Substitutions in a nanobody against an Aphanomyces dynein light chain

The starting design is a 119-residue nanobody (VHH) that sits against a helix and neighbouring strands of a dynein light chain from Aphanomyces. Nothing here is measured: all structures and effects on binding are computed predictions.

Target sequence: MTTRENNKQLETDMDEHGDMKSDVLNQAAVAMEQFSEEKEISKHLKTWLEEKYGPTWHCIVGSEYKTSFTYESKNFIKFNVGKKCITLFRHS

Starting nanobody: QVQLQESGGGLVQPGGSLRLSCAASGFTFSSSLMSWVRQAPGEGREWVSSIIWKYGSTYYADSVKGRFTIARDNVKNTLYLLMDSLKSDDTAVYYCARKKLGGPGYDSWGQGTQVTVSS

Structure prediction before any mutation:
């Protein structure tokens, strides 16, 4: 029984018809497998997104935080994988 | 050889409920991001919900948040979509899709199951 799984938060304006959202979720899981340190996870995701979708991306990884930033429309996502909260957005 | 098979679709009145199932053969879900994706006639595919199987982390499109629940059963190697408070806009073919972690895209799709919400 998994009713607790529907309580996880996802905030994004990425297109529901595109692949960017699922690409990010997938690569976040890869980064969590490869790195234990939050700085390494954030660096991996920023670099990977820039290689795939072009500059300029920023990434925050932590447990609990509040943010305020400007970002390019359709290029924002915030989500949890396990206990880590990951925020990615694009803005030059 | 990976195969996904959806079931549980049907005709239901607005406000009704359905449970979709996706059975897998040829792989285990543990190295996968699993998704439900829907397609209404004449429209592109629309992401509905995903789960990162290993972590149990679940994600929902805003249009279904609070009404749909994605769930997994590791023993049966089965993915579910529990749909409540169905609306006419939910009418679509629902697909189960698998993306291998680190993979470039969805590498397996089911044949789809029709969900029709009408009075």

Numbering is sequential along each chain and follows no antibody scheme. Binder Leu33 in CDR1 lies on Leu25 and Asn26 of the target helix, while CDR3 meets target Ser22, Asp23, Asn26 and Ala29. In CDR2, binder Ile52, Tyr55 and Tyr59 span the helix and the strand holding target Phe79 to Val81. Framework Trp47 of the binder rests on target Leu10 and Lys21. Each step modifies the incumbent, the best design so far.

Step 1. Ser57→Asp changes a CDR2 residue that hydrogen-bonds to the backbone of target Gly82. Predicted affinity rises, and the variant becomes the incumbent. Asp57 keeps the hydrogen bond and also packs against target Val81, suggesting that a slightly larger but still short polar side chain fits this site more closely.

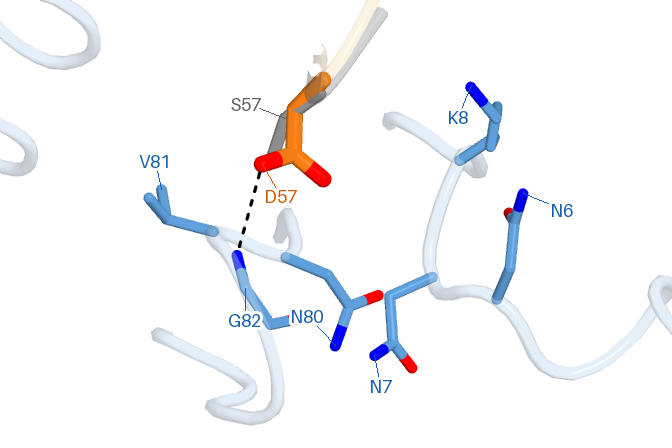
Ser57→Asp near target Asn80, Val81 and Gly82, with the old side chain gray, the new one orange and target residues blue. In every panel, a dashed line is a polar contact in that particular model; a bond that most other predictions lack is treated as absent in the text.

Step 2. Lys99→Tyr replaces a CDR3 lysine that hydrogen-bonds to target Ser22, forms a salt bridge with Asp23 and lies against Asn26. Predicted affinity is essentially unchanged, so the incumbent stays. The tyrosine packs against the same residues and hydrogen-bonds to target Asp23, while binder Leu101 loses target Ala29. Packing and a neutral hydrogen bond may compensate for the salt bridge.

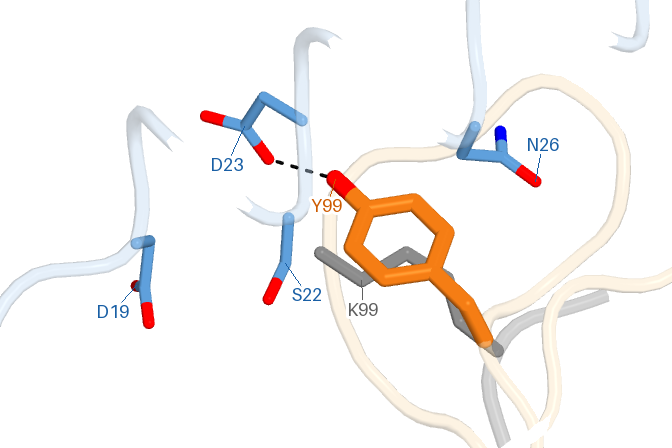
Lys99→Tyr beside target Asp19, Ser22, Asp23 and Asn26.

Step 3. Lys99→Arg + Lys100→Leu alters the same lysine and its neighbour, whose backbone hydrogen-bonds to target Asn26. The pair leaves predicted affinity about level and is not kept. Arginine reproduces the lysine's interactions, and the backbone bond survives, as expected for a contact that needs no particular side chain. Binder Leu33 loses touch with target Asn26.

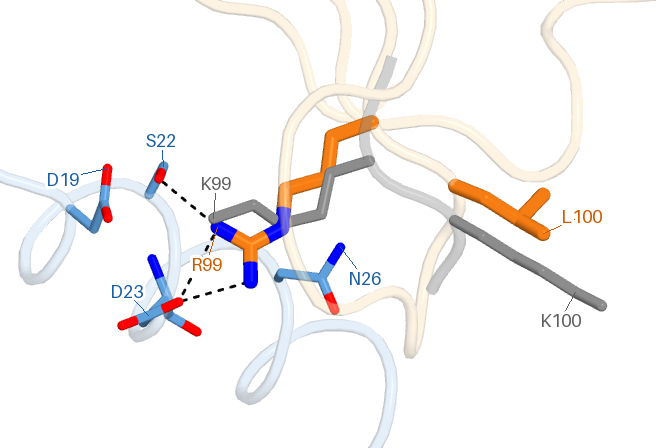
Lys99→Arg + Lys100→Leu with target Ser22, Asp23 and Asn26.

Step 4. Asp57→Phe puts an aromatic ring where aspartate meets target Val81 and the Gly82 backbone. Predicted affinity falls sharply. The variant cannot be placed reliably on the target, so its contacts are unknown. Phenylalanine offers no side-chain hydrogen bond and is plausibly too bulky here.

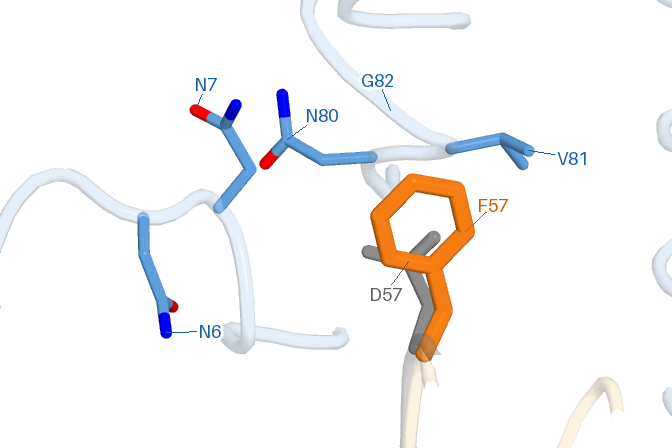
Asp57→Phe, laid onto the incumbent's pose, near target Asn80, Val81 and Gly82.

Step 5. Lys100→Ser + Pro104→Asp changes the CDR3 residue whose backbone bonds to target Asn26 and a proline that grazes target Asp23 and Lys52. No appreciable change in predicted affinity follows, and the incumbent stands. Binder Asp104 forms a salt bridge with target Lys52, and binder Tyr59 reaches target Gln9. The bridge may only repay the cost of taking its charges out of water.

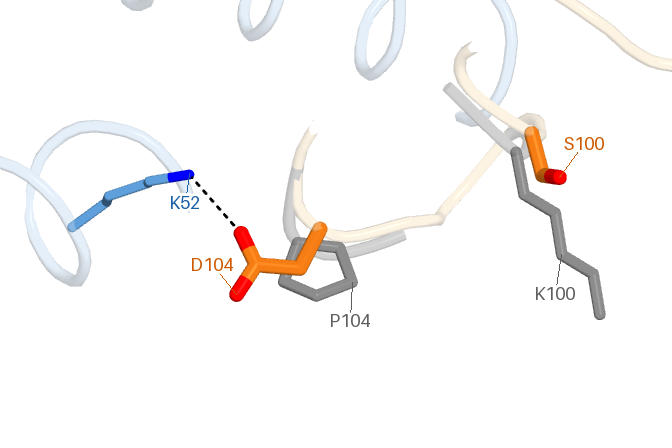
Lys100→Ser + Pro104→Asp, shown with target Lys52.

Step 6. Thr58→Glu + Gly102→Asn replaces a CDR2 residue without a stable target contact and a CDR3 glycine whose backbone hydrogen-bonds to target Asn26. Predicted affinity holds steady, and neither is adopted. Glu58 only brushes target Gln9, and Asn102 trades the backbone bond for a marginal contact with target Gln27. Binder Asp57 and Tyr59 both engage target Gln9, perhaps offsetting the loss.

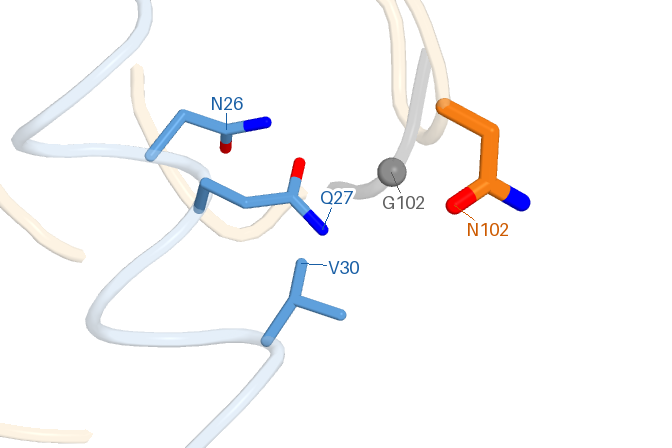
Gly102→Asn near target Asn26, Gln27 and Val30.

Step 7. Asp57→Lys reverses the charge of the residue touching target Val81 and Gly82. The result is a large fall in predicted affinity, with no dependable pose. Charge may contribute, but because neutral phenylalanine also fares badly, excess size is the simpler inference.

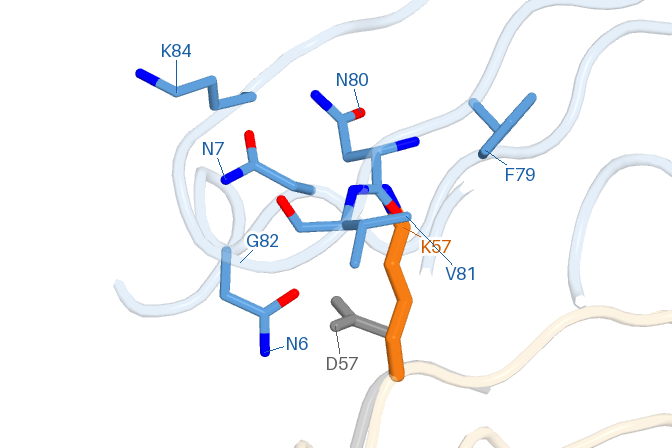
Asp57→Lys, laid onto the incumbent's pose, near target Val81, Gly82 and Lys84.

Step 8. Leu33→Tyr + Gly56→Asp alters the leucine lying on target Leu25 and Asn26 and a CDR2 glycine with no lasting target contact. Predicted affinity falls steeply. Tyr33 keeps target Asn26 but loses Leu25, Asp56 finds no partner, and binder Ile52 leaves target Val81. The larger ring may disturb hydrophobic packing, or the loop may need its glycine; the two effects are not separated.

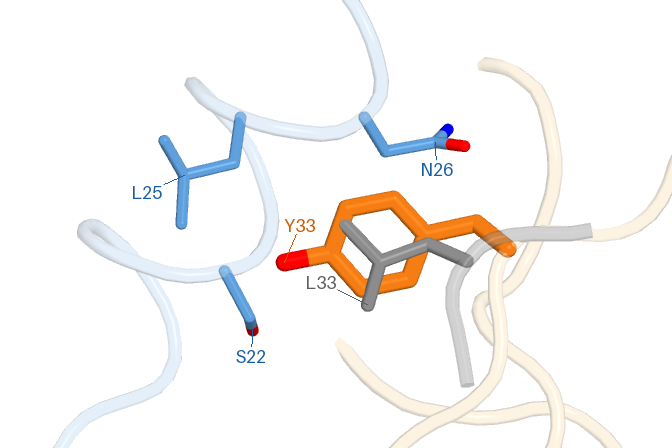
Leu33→Tyr against target Ser22, Leu25 and Asn26.

Step 9. Leu101→Pro replaces a CDR3 side chain resting on target Asn26 and Ala29. Predicted affinity scarcely moves, and leucine is retained. The proline makes no stable contact, and binder Gly102 loses its bond to target Asn26. The backbone of binder Gly105 now bonds to target Asp23, so the loop seems able to redistribute its contacts.

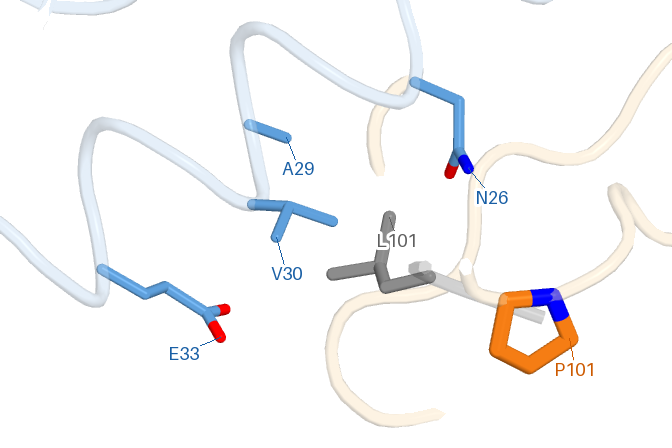
Leu101→Pro with target Asn26, Ala29, Val30 and Glu33.

Step 10. Asp57→Ser + Lys99→Arg restores serine beside target Val81 and Gly82 and replaces the lysine paired with target Asp23. Predicted affinity is comparable to that of the incumbent, which remains. Ser57 keeps the Gly82 bond without the Val81 packing, Arg99 preserves the salt bridge, and binder Trp47 loses a backbone bond to target Glu16. The contacts do not explain why undoing step 1 costs so little here.

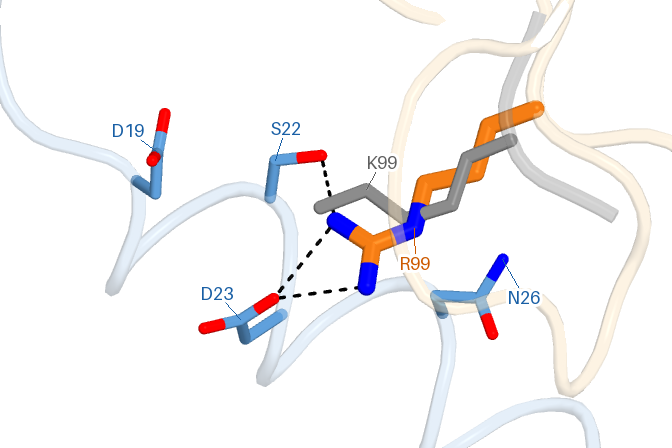
Lys99→Arg beside target Asp19, Ser22, Asp23 and Asn26.

Step 11. Tyr59→Val + Tyr106→Phe changes two tyrosines: the first lies on target Leu10, Leu25 and Phe79 and bonds to the Asn80 backbone, while the second, in CDR3, skims target Ser22. Predicted affinity falls markedly. Valine retains the leucine contacts but loses target Phe79 and Asn80, and Phe106 has no steady partner. Shortening residue 59 is the likelier cause, although it is not isolated.

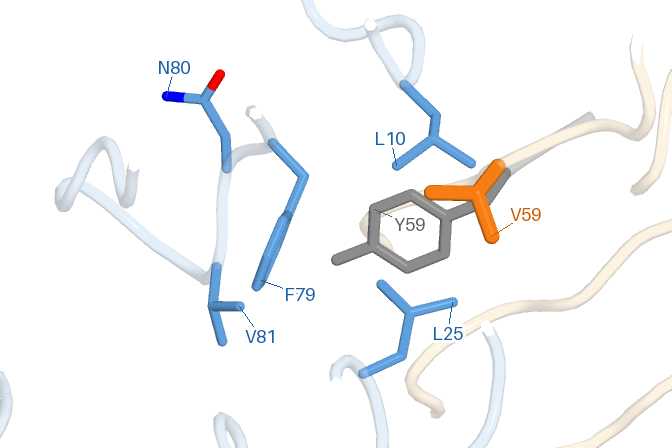
Tyr59→Val among target Leu10, Leu25, Phe79 and Asn80.

Step 12. Ser50→Phe enlarges a CDR2 residue that only just reaches target Leu25. With predicted affinity about the same, the incumbent is kept. The ring packs against target Lys21, Ser22 and Leu25, but the binder loses contacts with target Glu16, His17 and Ala29 through Trp47, Glu46 and Ile52, respectively. Gains and losses apparently cancel.

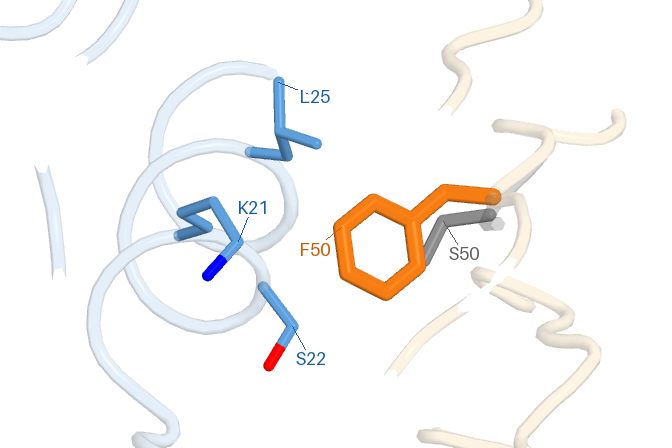
Ser50→Phe near target Lys21, Ser22 and Leu25.

Step 13. Leu33→Asn exchanges the leucine on target Leu25 and Asn26 for a polar residue of similar size. Predicted affinity falls a long way, and no reliable pose emerges. This single substitution suggests that the position needs nonpolar surface to cover target Leu25.

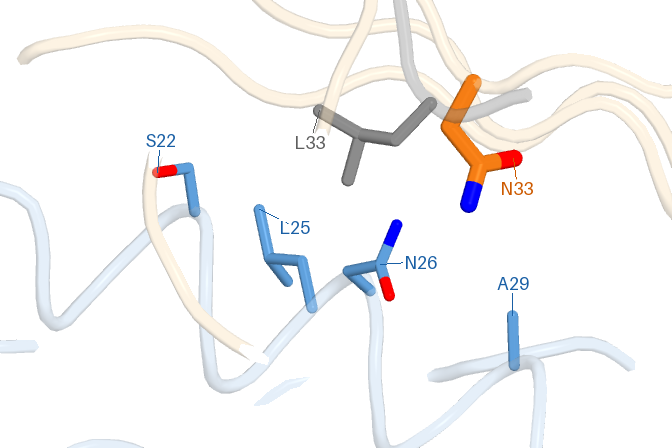
Leu33→Asn, laid onto the incumbent's pose, with target Ser22, Leu25, Asn26 and Ala29.

Step 14. Lys54→Gln + Lys99→His replaces a CDR2 lysine salt-bridged to target Glu33 and the CDR3 lysine engaging target Ser22, Asp23 and Asn26. Predicted affinity rises, and both substitutions join Asp57 in the new incumbent. Gln54 hardly touches target Glu33, whereas His99 packs along target Ser22, Asp23 and Asn26, hydrogen-bonding to Asp23 and Asn26. Binder Pro104 settles on target Trp48 and Lys52 and binder Leu33 reaches target Ser22, although binder Leu101 and Gly102 lose contacts. A compact polar ring may seat CDR3 better than lysine, arginine or tyrosine, but neither substitution can be credited alone.

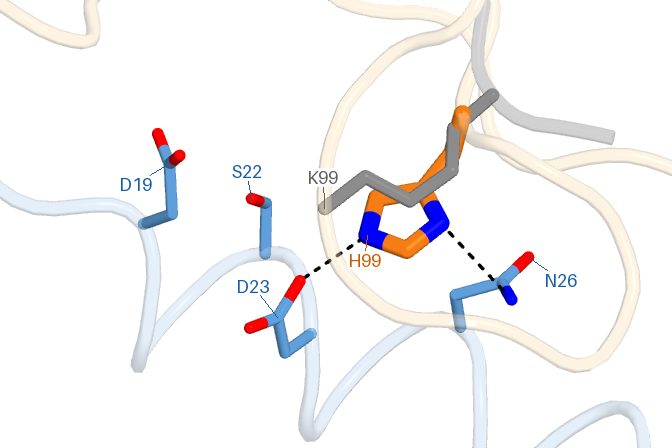
Lys99→His beside target Asp19, Ser22, Asp23 and Asn26.

Step 15. Tyr59→Gly + Tyr106→Val replaces the tyrosine now touching target Gln9, Leu10, Leu25, Phe79 and Asn80, and the one now hydrogen-bonded to target Ser22. Predicted affinity falls heavily. The nanobody adopts a different pose, with Gly59 grazing the target helix and Val106 grazing target Glu33. As in step 11, losing the ring at 59 probably removes an anchor, but position 106 again changes with it.

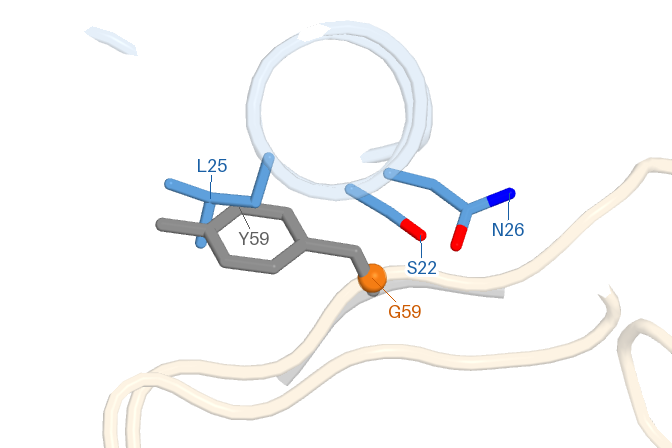
Tyr59→Gly, with the old binder laid onto the new pose, near target Ser22, Leu25 and Asn26.

Step 16. Leu33→His places a polar ring where leucine contacts target Ser22, Leu25 and Asn26. Predicted affinity falls far below the incumbent's. His33 touches target Ala29 instead, binder His99 loses its bond to target Asp23, and binder Glu46 approaches the like-charged target Glu16. Leucine's shape and nonpolar character appear to help hold the wider interface in register.

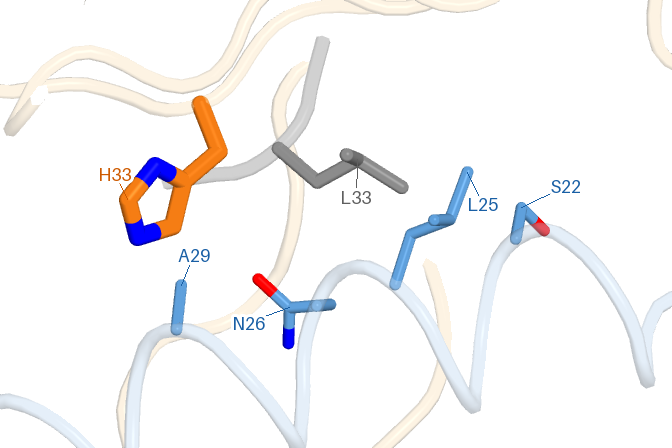
Leu33→His with target Ser22, Leu25, Asn26 and Ala29.

The best design overall is that of step 14, carrying Ser57→Asp + Lys54→Gln + Lys99→His. Its predicted affinity exceeds that of the start, and its interface is modelled with confidence.

Final nanobody: QVQLQESGGGLVQPGGSLRLSCAASGFTFSSSLMSWVRQAPGEGREWVSSIIWQYGDTYYADSVKGRFTIARDNVKNTLYLLMDSLKSDDTAVYYCARHKLGGPGYDSWGQGTQVTVSS

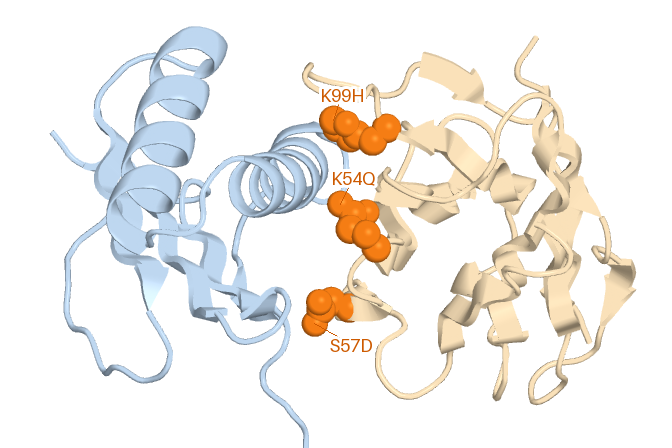
The final complex, with the target pale blue, the binder pale orange and side chains that differ from the start as orange spheres.

The predictions favor a binder that covers the hydrophobic surface around target Leu10, Leu25, Phe79 and Val81. Leucine is preferred at binder position 33, where polar or aromatic replacements accompany large predicted losses. Tyrosine at 59 supplies both packing and a hydrogen bond to the target backbone, though its value is seen only together with Tyr106. Binder Trp47, Ile52 and Tyr55 complete this surface but are not varied.

At the polar margins, the predictions favor a short hydrogen-bonding residue at binder position 57, preferably aspartate, and disfavor bulky phenylalanine or long, basic lysine there. Position 99 accepts several hydrogen-bond donors facing target Asp23, with histidine doing best in combination with Gln54. Binder positions 100 to 102 and 104 tolerate the substitutions tried, while an added salt bridge to target Lys52 or extra bulk at binder position 50 brings no predicted gain.